# Reading substitutions in a minibinder against an NSE2-like SUMO ligase

The target is E3 SUMO-protein ligase NSE2-like isoform X1 from Eriocheir sinensis, possibly just one domain of it: MDTNFFNILEKARSQVNDCTAGILAYIDDDEQRAKYLKDMEDVLTGLVSCEHKVAVTRQAVKEATNRALDEGTEQIGVSLFDDLVEESISELEQDSPLEQAVAEATSLQLFRKQVEEFNAKEDEDSGEEELVAVQVGPSFIDPISKKKMTDPVRNKKCQHVYDRASVTSMISKTRRGFRCPMVGCKNRDPMKLSDLEDAPDLKRQLNLS

The starting binder has 64 residues: MSFKEKLKELAKKYLKEFQVKVGSSVLWEFYYVVKEIGKEHPEFWGSKLFRSSFKLIDEVEKLV

The site is a long, mostly helical surface. The binder's first helix runs from target Leu69, Ile76 and Phe81, past Val54 and Leu47, to Met40 and Tyr36. A loop meets target Gly22, Tyr26 and Ile27, and the second helix returns along target Gln15, Lys11 and Ile8.

All structures and binding outcomes here are computed, and none has been tested experimentally. Each mutant carries substitutions in the binder and is compared with the reference, the best design so far.

## p.Phe3Leu, p.Lys6Tyr, p.Leu10Thr, p.Glu40Ser

Problem: What do these four first-helix substitutions do to the starting design?

Solution: Predicted binding is unchanged. The smaller Leu3 loses target Ala68 and Glu74, Thr10 loses target Val78, and Tyr6 only grazes the surface. Ser40 adds a hydrogen bond to target Tyr36, so gains may offset losses.

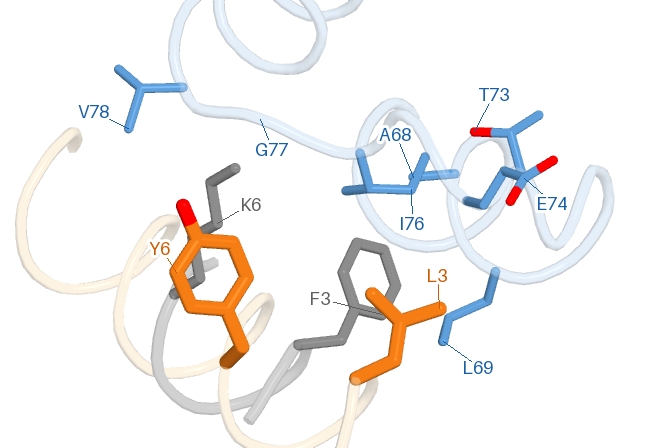
p.Phe3Leu and p.Lys6Tyr near target Leu69, Ile76 and Val78, with old side chains gray, new ones orange and target residues blue. Each close-up shows one of several predicted models, with close polar atoms joined by dashes; only those that persist from model to model count as bonds in the text.

## p.Phe3Lys, p.Leu7Val, p.Tyr14Arg, p.Phe44His

Problem: What if three aromatics become polar and Leu7 shrinks?

Solution: This mutant is predicted to bind more tightly and becomes the reference. Arg14 trades tyrosine's packing for salt bridges to target Asp82 and Glu86, an acidic pair suited to a positive side chain. Lys3 hydrogen-bonds to the backbone of target Ala68, Val7 keeps most of leucine's contacts, and His44 stays on target Tyr26. The salt bridges plausibly help, but no substitution is isolated.

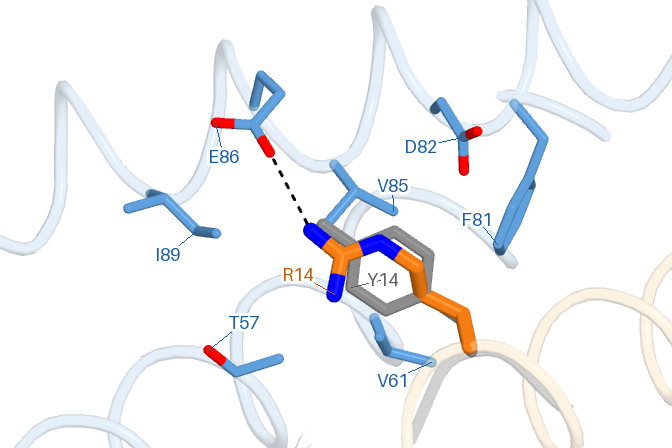
p.Tyr14Arg beside target Asp82, Val85 and Glu86.

## p.Gln19Met, p.Glu29Gln

Problem: Does losing an amide at one position and a charge at another matter?

Solution: Predicted binding stays level. Met19 keeps glutamine's packing on target Phe5 and Val54 but loses its hydrogen bond to Asp2. Gln29 removes a negative charge near target Asp42, with no net benefit.

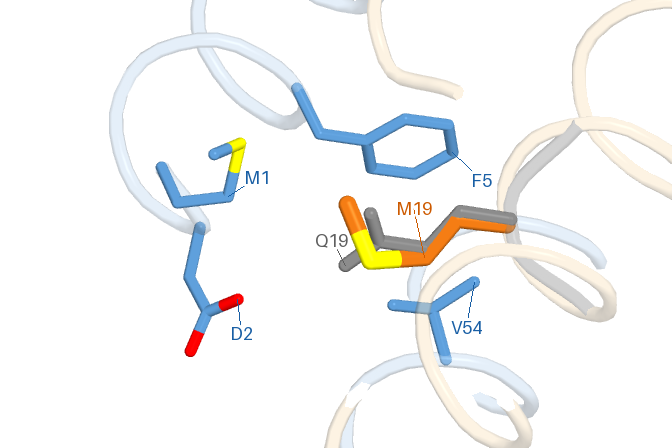
p.Gln19Met with target Asp2, Phe5 and Val54.

## p.Gln19Met, p.Asp58Glu

Problem: How does the same methionine fare alongside a longer acid in the second helix?

Solution: There is no predicted change. Neither residue at binder position 58 holds a steady contact, so the bond from Gln19 to target Asp2, lost again, looks dispensable.

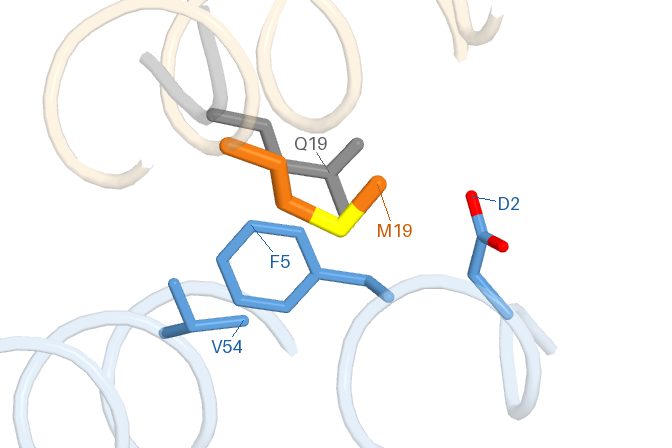
p.Gln19Met near target Asp2, Phe5 and Val54.

## p.Leu10Tyr, p.Ala11Val

Problem: What follows when two first-helix neighbors grow?

Solution: Predicted binding is reduced. Tyr10 gains a hydrogen bond to target Asp82 but leaves Ile76, while Val11 adds target Val61. Nearby, binder Val7 loses target Thr65 and Ala68, suggesting that the extra bulk shifts the helix.

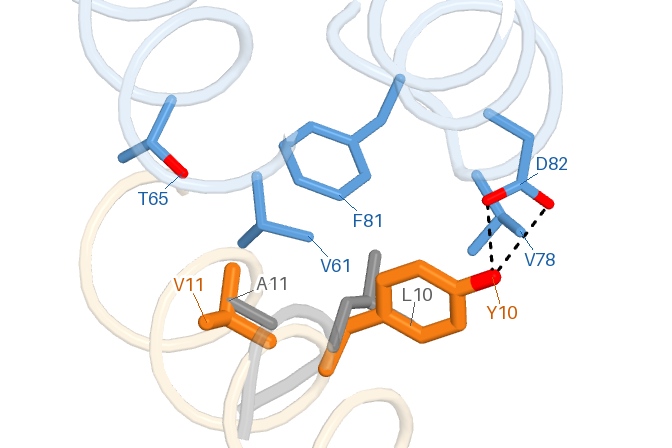
p.Leu10Tyr and p.Ala11Val near target Val61, Phe81 and Asp82, with the old binder laid onto the new pose.

## p.Glu36Asp, p.Glu40Ile

Problem: Late in the first helix, what comes of shortening one acid and making another hydrophobic?

Solution: The mutant matches the reference in predicted binding. Asp36 preserves the salt bridge to target Lys35 and adds a hydrogen bond to target Tyr36. Ile40, like the glutamate, hardly reaches the target.

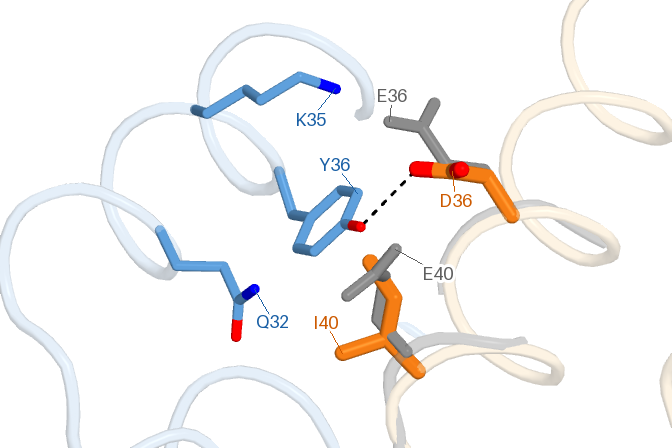
p.Glu36Asp and p.Glu40Ile beside target Gln32, Lys35 and Tyr36.

## p.Leu15Glu, p.Phe18Glu, p.Ser52Gln, p.Leu63Ile

Problem: How does a mutant fare with two hydrophobic residues turned acidic and two milder substitutions?

Solution: Predicted binding is unchanged. Glu15 still lies against target Arg58, but Glu18 loses target Lys53 and Val54. Gln52 gives up a hydrogen bond to target Gln15, and Ile63 keeps only target Phe5. The contacts do not explain why these losses are tolerated.

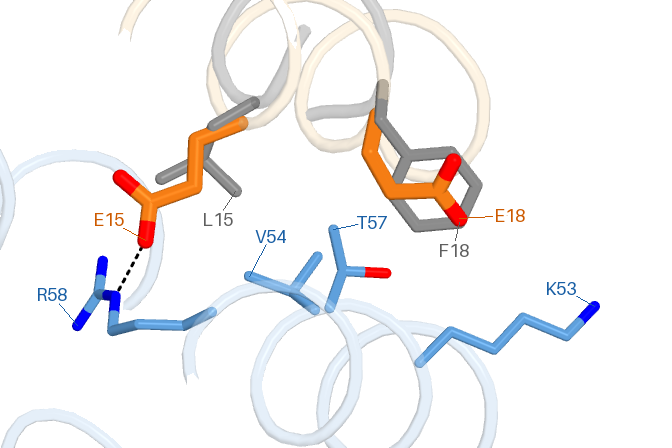
p.Phe18Glu and p.Leu15Glu with target Lys53, Val54, Thr57 and Arg58.

## p.Trp45Phe, p.Ser53Val

Problem: What about a smaller aromatic in the loop and a valine in the second helix?

Solution: Predicted binding is improved, and both substitutions enter the reference. Phe45 retains target Gly22, Ile23 and Ile27, dropping Cys19 and Tyr26. Val53 loses a backbone hydrogen bond to target Gln15, while binder His41 gains target Tyr36. The smaller ring may sit more comfortably, but the contacts offer no clear explanation.

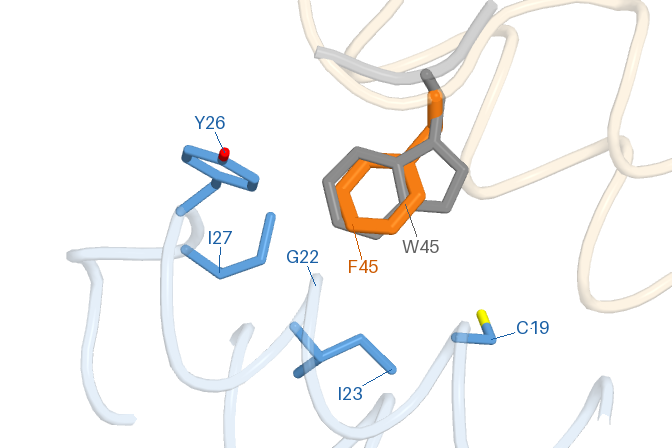
p.Trp45Phe with target Cys19, Gly22, Ile23, Tyr26 and Ile27.

## p.Val33Lys, p.Ser52Asp

Problem: What is the effect of adding a charge to each helix?

Solution: Predicted binding holds steady. Lys33 forms a salt bridge with target Asp39 but loses valine's packing on Met40. Asp52 forfeits the hydrogen bond to target Gln15. These effects may cancel.

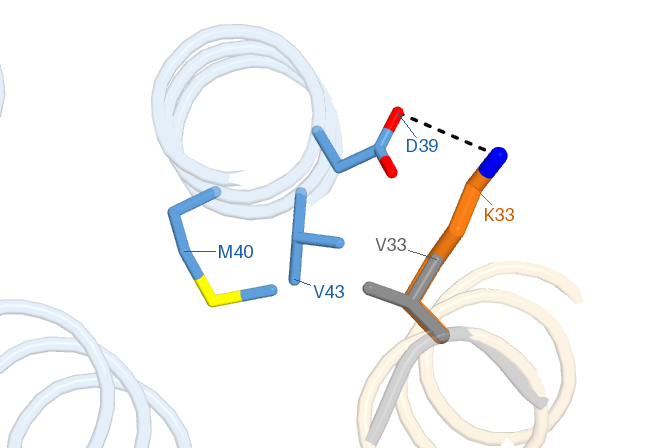
p.Val33Lys beside target Asp39, Met40 and Val43.

## p.Phe45Leu, p.Glu59His

Problem: What happens when the loop loses a ring and the second helix gains one?

Solution: The mutant is predicted to bind more weakly. Leu45 keeps only target Gly22, apparently too small to cover Ile23 and Ile27 as well. His59 stays on target Ile8 but loses the salt bridge to Lys11. Either loss could contribute.

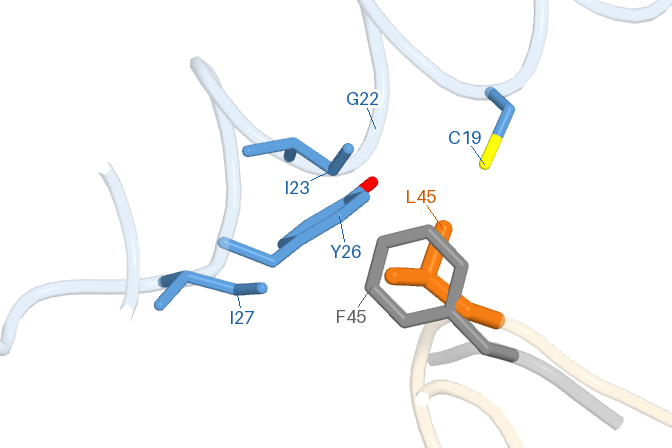
p.Phe45Leu near target Gly22, Ile23 and Ile27.

## p.Val7Ile, p.Gln19Met, p.Glu29Leu, p.Leu63Ile

Problem: How do four substitutions to hydrophobic residues compare with the reference?

Solution: They leave predicted binding where it was. Ile7 keeps valine's partners except target Phe81. Met19 adds target Asp2, Leu29 settles on target Val43, and Ile63 adds target Ile8. Extra packing need not bring a gain.

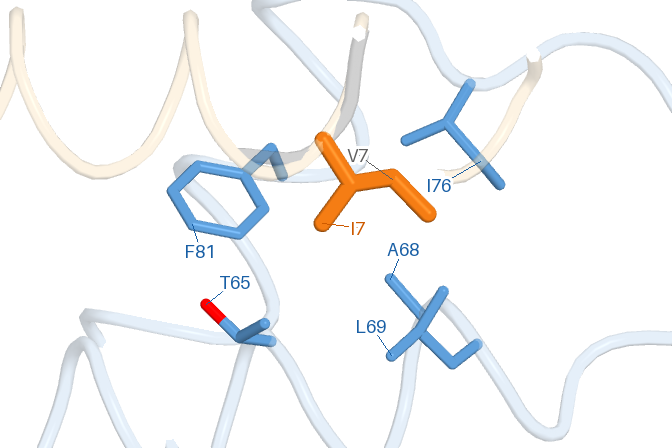
p.Val7Ile among target Thr65, Ala68, Leu69, Ile76 and Phe81.

## p.Phe30Leu, p.Val33Leu

Problem: What if two first-helix residues, a turn apart, both become leucine?

Solution: Predicted binding is sharply reduced. Phe30 spans target Gln15, Val16, Met40 and Val43, whereas Leu30 merely brushes Ala12. Leu33 trades target Asp39 for Cys19, and binder Glu36 loses its salt bridge. An underfilled hydrophobic pocket is the likely cause, though Leu33 may share responsibility.

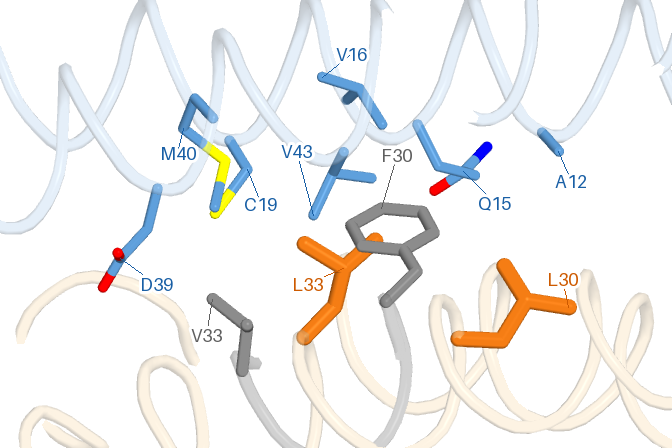
p.Phe30Leu and p.Val33Leu with target Gln15, Val16, Met40 and Val43.

## p.Lys3Gln, p.Glu40Asp

Problem: Do substitutions at opposite ends of the first helix make a difference?

Solution: No difference in binding is predicted. Gln3 loses lysine's hydrogen bonds to the backbone of target Ala68, Glu71 and Thr73, while Asp40 gains one to target Tyr36. Binder Arg14 also lets go of target Glu86.

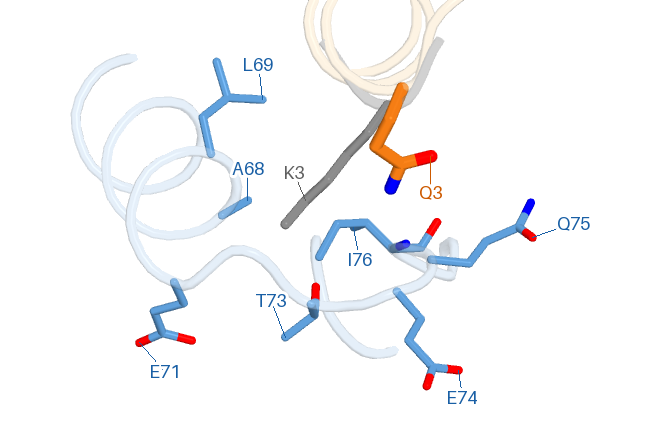
p.Lys3Gln near target Ala68, Glu71, Thr73 and Ile76.

## p.Lys3Pro, p.Glu59Asp

Problem: What do an early proline and a shorter second-helix acid do?

Solution: Predicted binding is unchanged. Pro3 makes no lasting contact, and Asp59 stays on target Ile8 without bridging to Lys11. Neither Lys3's hydrogen bonds nor that salt bridge appears essential.

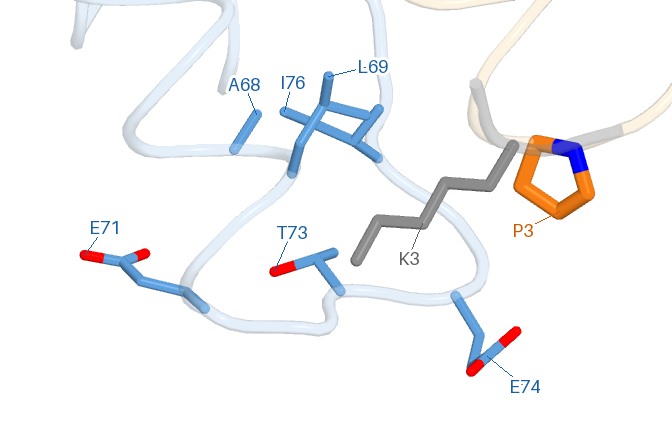
p.Lys3Pro near target Ala68, Leu69 and Ile76.

## p.Lys4Pro, p.Leu27Ala, p.Phe45Leu, p.Leu63Met

Problem: What results from a proline, two smaller side chains and a methionine?

Solution: This mutant is predicted to bind much more weakly. Leu45 again loses target Ile23 and Ile27, and Ala27 gives up leucine's light contact with target Ile8, Ala12 and Leu47. Pro4 rests on target Leu69, and Met63 adds target Ile8. Lost hydrophobic bulk may be responsible, though proline could also disturb the helix.

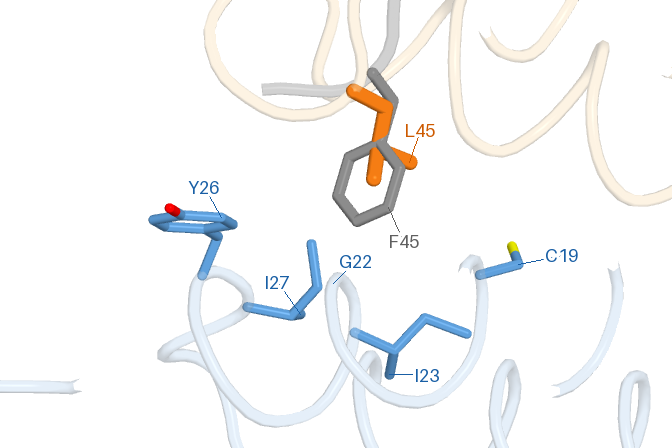
p.Phe45Leu with target Gly22, Ile23 and Ile27.

## p.Glu59Asp, p.Val64Thr

Problem: How do two conservative substitutions near the binder's C-terminus fare?

Solution: Predicted binding is about the same. Thr64 loses only a glancing contact with target Met1. Asp59 again drops the salt bridge to target Lys11, reinforcing the inference that it is optional.

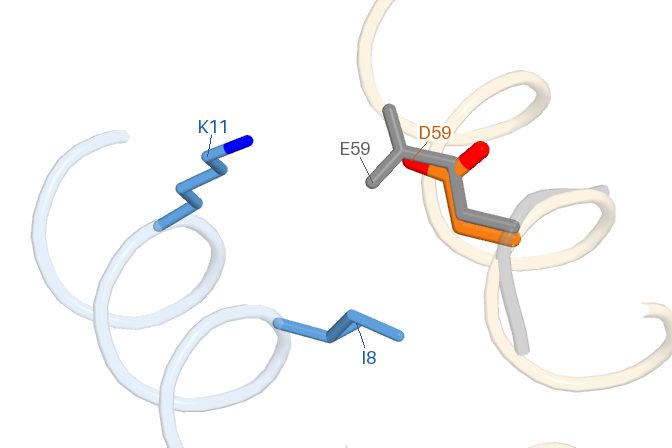
p.Glu59Asp beside target Ile8 and Lys11.

## p.Ala11Ser, p.Phe18Ser, p.Val26Phe, p.Glu59Trp

Problem: What comes of introducing two serines and two aromatics?

Solution: Weaker binding is predicted. Ser11 exchanges packing on target Phe81 for a hydrogen bond to Thr65, and Ser18 hydrogen-bonds to target Thr57 but loses Lys53 and Val54. Phe26 extends to target Leu9 and Ala12, while Trp59 packs on target Lys11 without a salt bridge. Crowding or lost packing near target Phe81 could matter, but the causes cannot be separated.

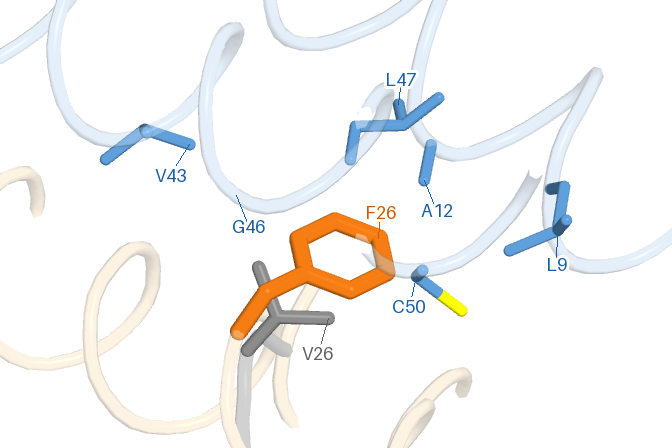
p.Val26Phe among target Leu9, Ala12, Gly46, Leu47 and Cys50.

## p.Val7His, p.Val26Thr, p.Leu27Ala, p.Glu29Gln

Problem: What if two valines turn polar, a leucine shrinks and an acid is neutralized?

Solution: Predicted binding falls steeply. His7 loses target Thr65 and Leu69, Thr26 loses target Cys50, and Ala27 again has no steady partner. Gln29, tolerated earlier, packs on target Val43. Polar groups probably suit these hydrophobic patches poorly, and shortening Leu27 may add to the cost.

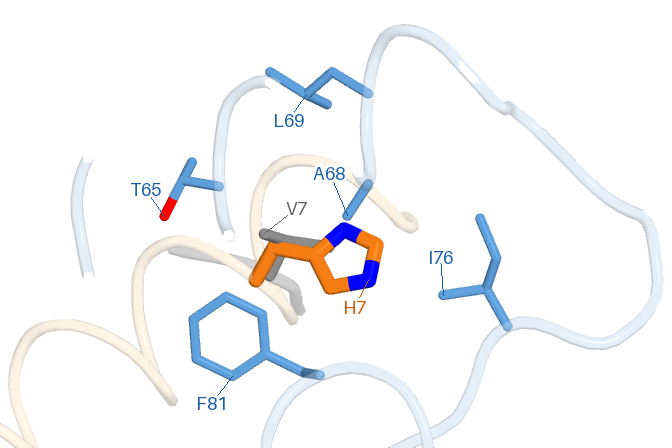
p.Val7His among target Thr65, Ala68, Leu69, Ile76 and Phe81.

## The resulting design

The best design overall carries p.Phe3Lys, p.Leu7Val, p.Tyr14Arg, p.Phe44His, p.Trp45Phe and p.Ser53Val. It is predicted to bind more tightly than the start, and its interface is modelled with confidence.

Its sequence is: MSKKEKVKELAKKRLKEFQVKVGSSVLWEFYYVVKEIGKEHPEHFGSKLFRSVFKLIDEVEKLV

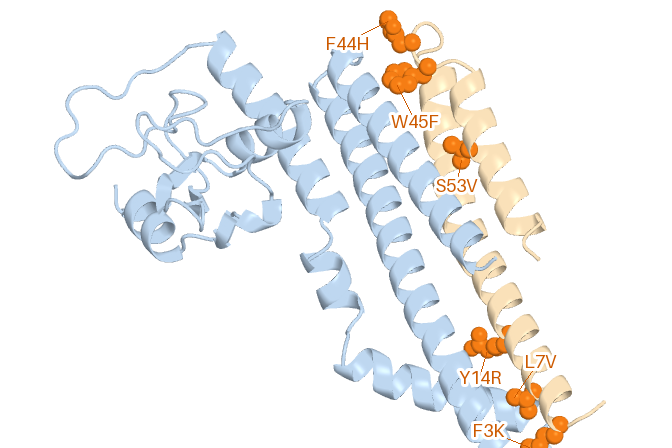
The final complex, with the target pale blue, the binder pale orange and side chains that differ from the start as orange spheres.

## What this target wants

The predictions favor hydrophobic anchors of the right size, although every inference here rests on combined substitutions. Binder Phe30 fills the space between target Val16, Met40 and Val43, and Phe45 covers target Gly22, Ile23 and Ile27. Around target Leu69, Ile76 and Phe81, the preference is for valine or isoleucine at binder position 7, with Leu10 and a small Ala11. Val26 suits target Gly46, Leu47 and Cys50, and Leu27 is worth keeping despite its light contact.

Among charges, binder Arg14 complements target Asp82 and Glu86, and either acid at position 36 pairs with target Lys35. Binder positions 3, 19, 29, 40, 52 and 63 tolerate variety, and an added hydrogen bond or salt bridge does not guarantee a predicted gain.

The predictions argue against leucine at binder position 30 or 45, alanine at 27, polar residues at 7 and 26, and extra bulk at 10 and 11 together.